Scientist: The target is a DUF721 domain-containing protein from the Bacteroidota/Chlorobiota group: MAKRTQRYKKVLQIDKILGDVVENIVDKKKSPLLRIEMAWNNALSSAIAKNCTPERFRRGVLTVKCTNSIWKSEMLFYKDELIERINKELGEELIKDIFFV

The starting nanobody is: QVQLQESGGGLVQAGGSLTLSCAVSGLVSTVRTTGWFRQAPGKEREFVAAIDLKVDYTYYTDSVKGRFTISRDNAKNTVFLQMNSLKPEDTAVYYCAAAPRMLLYSEPPPRDFDYWGQGTQVTVSS

Computed backbone of the complex, before any changes:
């Protein structure tokens, strides 16, 4: 996760004007899913981040894929806490519900 | 109720090693996460390491990664913290802590843990 984040910034650091323009456009037009994925991986424990991955975000509903049914039922139990924490990390009430698959 | 008893603290020279133990008793089947916090004089308790007993995941704060290893012995209901390459900065009272729930966050605060031991002193001399 940290390596991917660093590489993302390095890839977008096309020097000078072009790199800054591309990064600003991506940040302003960044899909909600990318923002949620970054918040998910930053705030949550490594076990959750490794086993439960945001895949889709549509109309306030985040779809999260879990590696197995045990993880799915664990995450469902904590759903409301997860929504609150990730929205706090995002700085807005973006996620209304999570659907675990 | 759950009771935690730490042992293994002491005085050690920098570069040395210690193993802390945390014996868990009482309603041990309700414990999901066991971990360690430490508190240096005048500082707040800080997270050190934890193990999720159901999914066998371990967690470490950055300053101890590669030096400390948390492990468990289910037959004895005991969690261990192996501390290697000790530094004077590791000097603190080390507390065992336990919770009936999984770790949700990357740096859990002390309030996320329900049960606490009395602490064991670790002193690392230079």
């Amino acid at each position: 996760m940290a390596k991917r984040t660093q590489r993302y910034k390095k890839v977008l650091q096309i020097d000078k004007i072009l790199g800054d323009v591309v990064e600003n456009i991506v940040d302003k037009k960044k899909s909600p899913l990318l923002r949620i994925e970054m918040a998910w991986n930053n705030a949550l424990s490594s076990a959750i981040a490794k086993n439960c991955t945001p895949e889709r975000f549509r109309r306030g509903v985040l779809t999260v894929k879990c590696t197995n049914s045990i993880w799915k039922s664990e995450m469902l139990f904590y759903k409301d806490e997860l929504i609150e924490r990730i929205n706090k990390e995002l700085g807005e009430e973006l996620i209304k519900d999570i659907f675990f698959v | 109720q759950v009771q935690l008893q730490e042992s293994g603290g002491g005085l050690v020279q920098a570069g040395g090693s210690l193993t802390l133990s945390c014996a868990v008793s009482g309603l041990v089947s309700t414990v999901r996460t066991t971990g360690w916090f430490r508190q240096a004089p005048g500082k707040e308790r800080e997270f050190v390491a934890a193990i999720d007993l159901k999914v066998d995941y371990t967690y470490y704060t950055d300053s101890v990664k590669g030096r400390f290893t948390i492990s468990r012995d289910n037959a004895k209901n005991t969690v261990f913290l192996q501390m290697n390459s000790l530094k004077p900065e590791d000097t603190a009272v080390y507390y065992c802590a336990a919770a009936p729930r999984m770790l949700l966050y990357s740096e859990p605060p002390p309030r996320d843990f329900d049960y606490w031991g009395q602490g064991t002193q670790v002193t690392v001399s230079s």

Where do they meet?

Colleague: At a mostly helical site. Numbering each chain sequentially, the binder's CDR3 covers target I48, W71, M75 and Y78 and forms backbone hydrogen bonds with target A43 and S45. CDR2 rests against target A47 and W71, while binder R32 and K54 pair with target E74. All structures and binding effects here are computed, and would take experiments to confirm.

Scientist: Take L104D first. This CDR3 leucine touches target Y78 and E81, and its backbone bonds to target S45.

Colleague: It is predicted to impair binding severely, leaving no reliable pose. Aspartate probably sacrifices nonpolar packing while bringing negative charge near target E81.

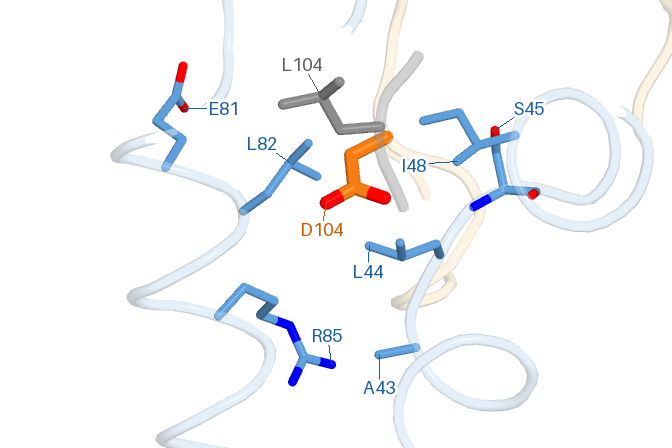
L104D overlaid on the earlier pose, with the old side chain gray, the new orange, and target residues including I48, E81 and R85 blue. In every panel, a dashed line is a polar contact in that particular model; the text follows the consensus of the predictions, so the two can differ.

Scientist: What about R32T with S106Y? In CDR1, R32 pairs with target E74; in CDR3, S106 bonds to target A43, backbone to backbone.

Colleague: The pair is predicted to improve binding and becomes the baseline. Both contacts disappear, and Y106 only grazes target S45. However, binder R101 gains a salt bridge to target E81, and binder K54 settles against target E74, which may compensate.

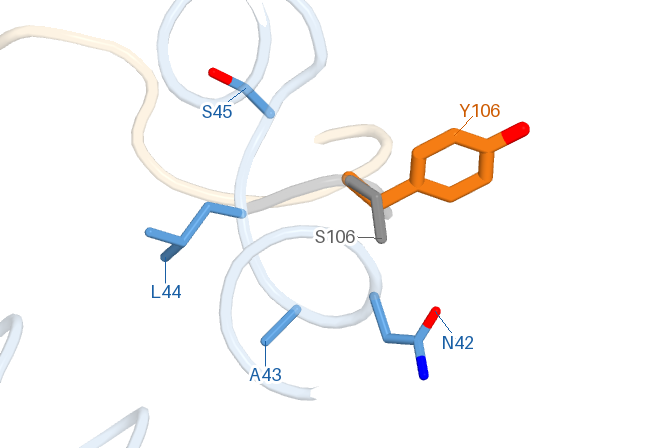
S106Y beside target A43, L44 and S45.

Scientist: And T33V with Y106A? T33 in CDR1 has no stable contact, and Y106 just brushes target S45.

Colleague: Predicted binding is greatly impaired, with no dependable pose. Such sparse contacts don't explain why.

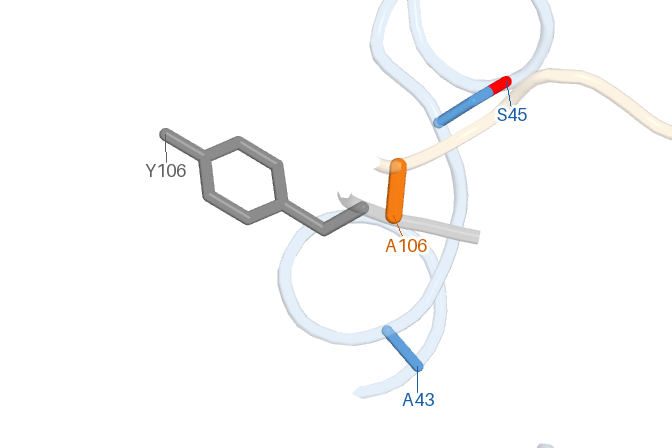
Y106A overlaid on the earlier pose, near target A43 and S45.

Scientist: Suppose Y106A comes with P109L, at a CDR3 proline lacking steady contact?

Colleague: That too is predicted to impair binding sharply. The complex is uncertain, and neither mutation can be singled out.

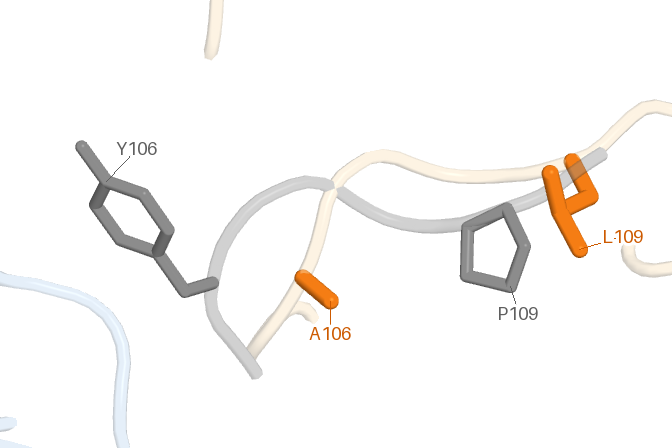
Y106A and P109L, with no target residue near enough to draw.

Scientist: How about Y59I and L104Q? Y59 in CDR2 touches target A47, and L104 sits against target I48, Y78 and E81.

Colleague: A large impairment is predicted, without a trustworthy pose. Polar glutamine may suit the leucine's niche poorly, though Y59I could contribute.

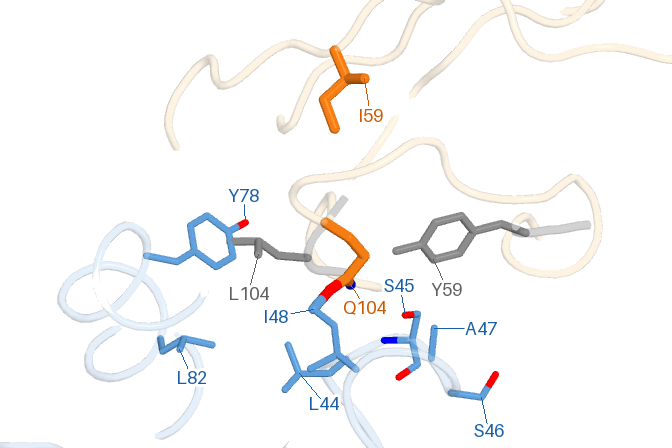
L104Q and Y59I near target A47, I48 and Y78.

Scientist: What of M102L with Y105F in CDR3? M102 contacts target W71, E74, M75 and Y78. Y105 touches target L44 and R85 and hydrogen-bonds to target E81.

Colleague: Together they are predicted to impair binding heavily, and no clear pose emerges. Branched leucine perhaps cannot fit where flexible methionine does, but this round doesn't separate the mutations.

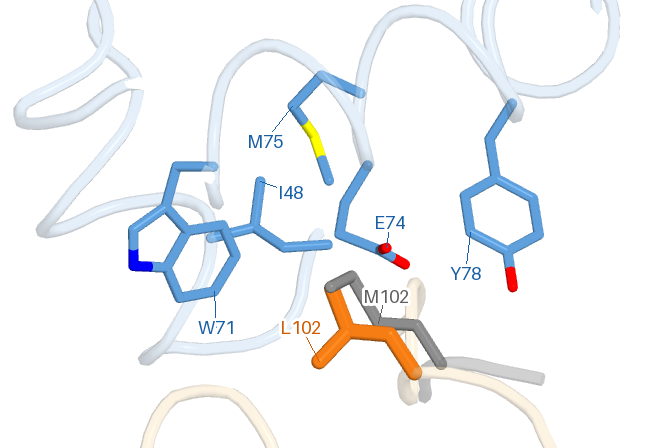
M102L among target I48, W71, M75 and Y78.

Scientist: Next come T30I and T32R in CDR1, plus P109L. None of the old residues holds a steady contact.

Colleague: These are predicted to improve binding, and all three enter the baseline. Restored R32 and binder K54 both form salt bridges with target E74, L109 reaches target R7, and binder Y57 hydrogen-bonds to target S46. I30 makes no lasting contact. The gains plausibly outweigh some lost packing on target L44 and Y78.

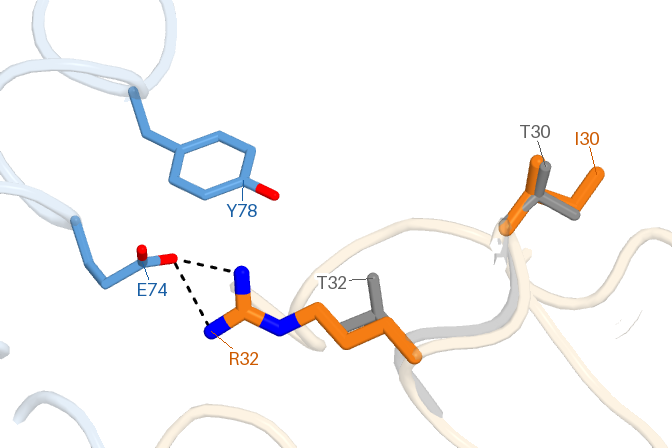
T32R and T30I near target E74 and Y78, with the old binder overlaid on the new pose.

Scientist: And L103F with L104R? Both leucines bond to target S45 through their backbones, and L104 still touches target I48, Y78 and E81.

Colleague: The prediction is strongly impaired binding, with no settled pose. Larger side chains may crowd this stretch, and arginine would bring charge into a partly nonpolar niche.

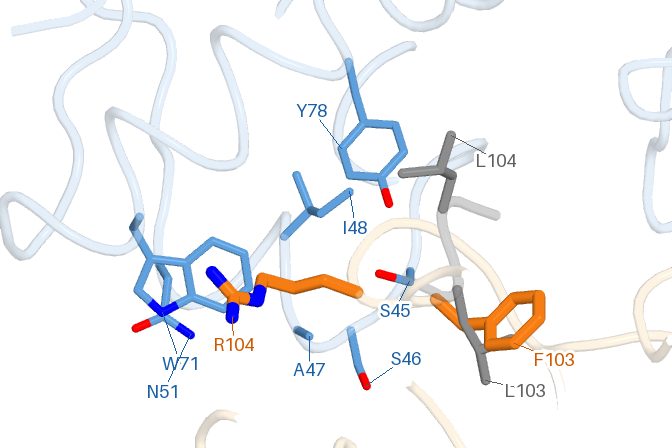
L104R and L103F overlaid on the earlier pose, near target S45, I48 and Y78.

Scientist: Consider V55F, Y57R and D112G. In CDR2, V55 touches target W71, and Y57 target S46 and A47. D112 in CDR3 pairs with target R7.

Colleague: They are predicted to impair binding severely. No reliable pose remains, possibly because three contacts are disturbed at once.

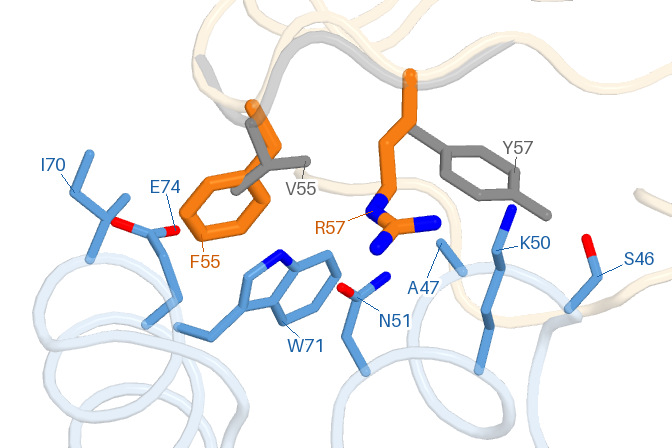
Y57R and V55F overlaid on the earlier pose, near target S46, A47 and W71.

Scientist: What about K54R, Y57F and Y106A? K54 pairs with target E74, Y57 bonds to target S46, and Y106 now touches target K9 and bonds to target A43's backbone.

Colleague: Predicted binding is essentially unchanged, so the baseline stays. R54 hardly reaches target E74, and F57 loses the hydrogen bond but lies against target S46, A47 and K50. A106 keeps its backbone bond and nestles against target A43. Gains and losses may cancel.

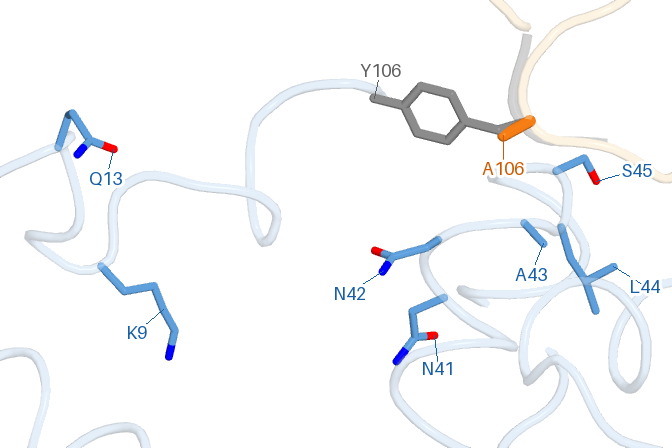
Y106A near target K9, A43 and S45.

Scientist: And L103Q alone? That leucine's only contact is its backbone bond to target S45.

Colleague: It is predicted to impair binding greatly. The bond survives, so contacts don't explain this; leucine might support the loop's shape.

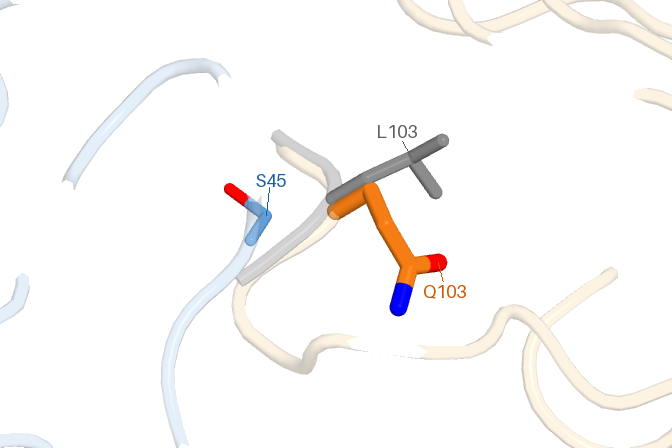
L103Q beside target S45.

Scientist: Now P100L with Y106A? P100 in CDR3 has no steady contact, while Y106 meets target K9 and A43.

Colleague: Binding is predicted to improve, making this the baseline. A106 fits against target A43 with its backbone bond intact, and binder R101 and Y105 regain target Y78 and L44, respectively. L100 makes no stable contact. Either mutation might help seat the loop.

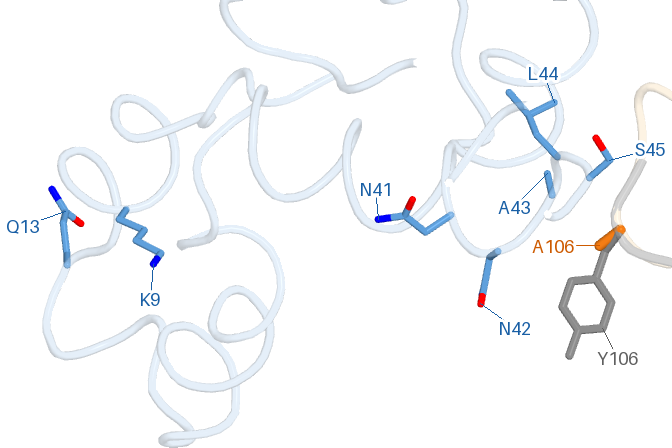
Y106A with target K9, N42, A43 and L44.

Scientist: What does Y105F do alone? The tyrosine touches target L44, E81 and R85, hydrogen-bonding to that glutamate.

Colleague: It leaves predicted binding about level and isn't kept. Phenylalanine retains target L44 and R85, suggesting the hydroxyl is dispensable. That casts suspicion on M102L in the earlier pair, although the baseline differed.

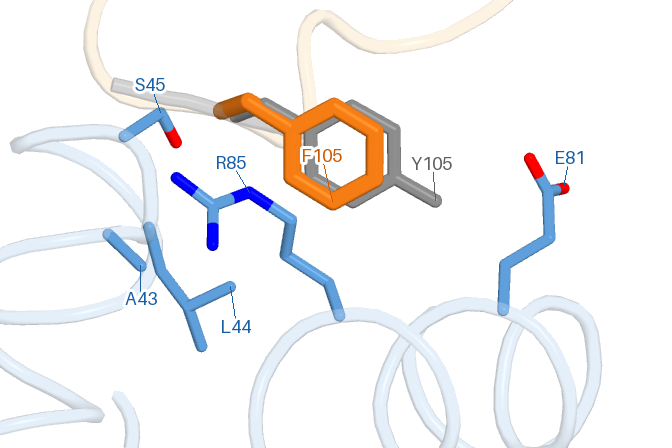
Y105F near target L44, E81 and R85, with the old binder overlaid on the new pose.

Scientist: How about M102Q, L103A and L104I? Those residues cover target I48, W71, M75 and Y78 and bond to target S45.

Colleague: A major impairment of binding is predicted, with the pose unresolved. Reshaping three adjacent hydrophobic residues probably disrupts the central packing.

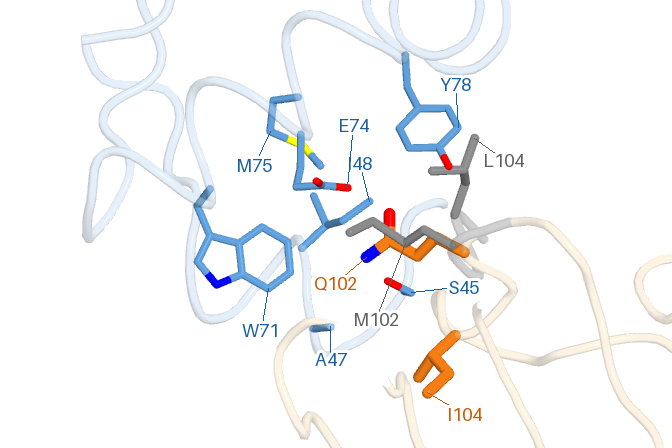
M102Q and L104I overlaid on the earlier pose, near target I48, W71, M75 and Y78.

Scientist: And L104T alone, at the leucine against target I48, Y78 and E81?

Colleague: This is predicted to impair binding. Threonine keeps those contacts and adds hydrogen bonds to target E81 and R85, but binder Y105 loses target L44. Polar bonds apparently don't replace leucine's nonpolar bulk.

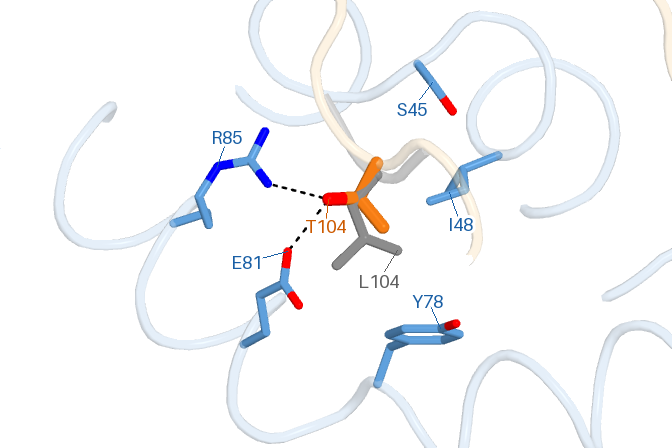
L104T among target I48, Y78, E81 and R85.

Scientist: What about Y57R with R101H? Y57 contacts target S46 and A47; R101 touches target Y78 and pairs with target E81.

Colleague: Modelled binding is sharply impaired. R57 retains only target A47, H101 only target Y78, and binder K54 and V55 lose packing on target E74 and W71. The missing salt bridge and loosened CDR2 could both matter.

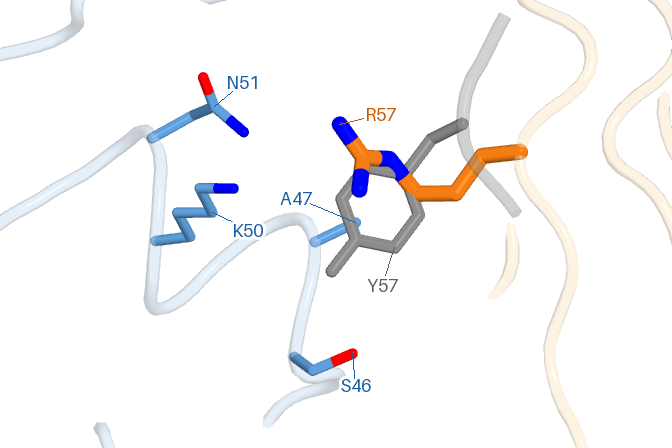
Y57R near target S46, A47, K50 and N51.

Scientist: And P108I, at a CDR3 proline without steady target contact?

Colleague: It is predicted to improve binding and joins the baseline. Isoleucine has no steady contact either, so the interface offers no explanation.

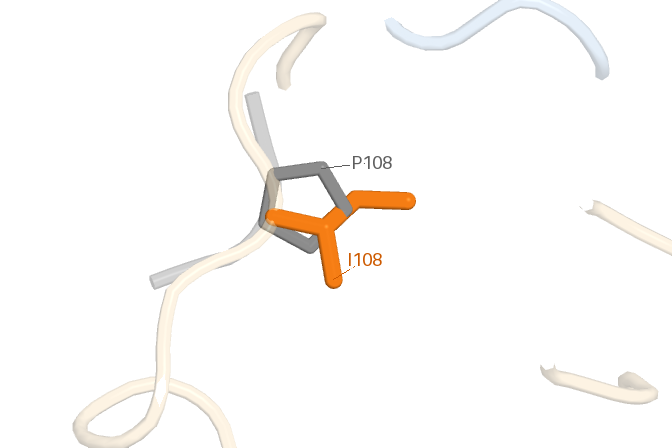
P108I, with no target residue near enough to draw.

Scientist: Which design comes out best?

Colleague: The one carrying T30I, P100L, S106A, P108I and P109L, predicted to bind far better than the start: QVQLQESGGGLVQAGGSLTLSCAVSGLVSIVRTTGWFRQAPGKEREFVAAIDLKVDYTYYTDSVKGRFTISRDNAKNTVFLQMNSLKPEDTAVYYCAAALRMLLYAEILPRDFDYWGQGTQVTVSS

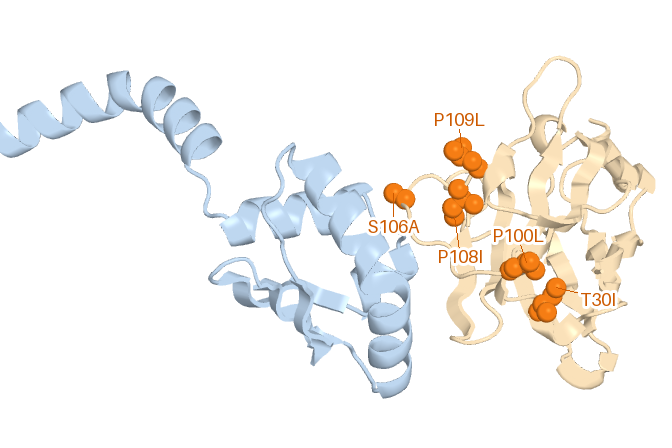
The final complex, with the target pale blue, the binder pale orange, and side chains differing from the start as orange spheres.

Scientist: So what does this target want from a binder?

Colleague: The predictions favor a hydrophobic CDR3 core: methionine at 102 against target I48, W71, M75 and Y78, then leucines at 103 and 104, their backbones bonded to target S45. An aromatic ring suits binder position 105. Alanine at 106 fits against target A43, though it appears in both gains and losses, so context seems to matter.

Around that core, they favor positive binder residues, R32 and K54 facing target E74 and R101 facing target E81, with V55 against target W71 and aromatics at binder 57 and 59 over target A47. Replacing binder prolines 100, 108 and 109 with aliphatic residues can accompany gains, but only P108I is isolated. The predictions argue against polar or charged side chains at binder 103 and 104 and, less certainly, against replacing M102 or putting arginine at 57.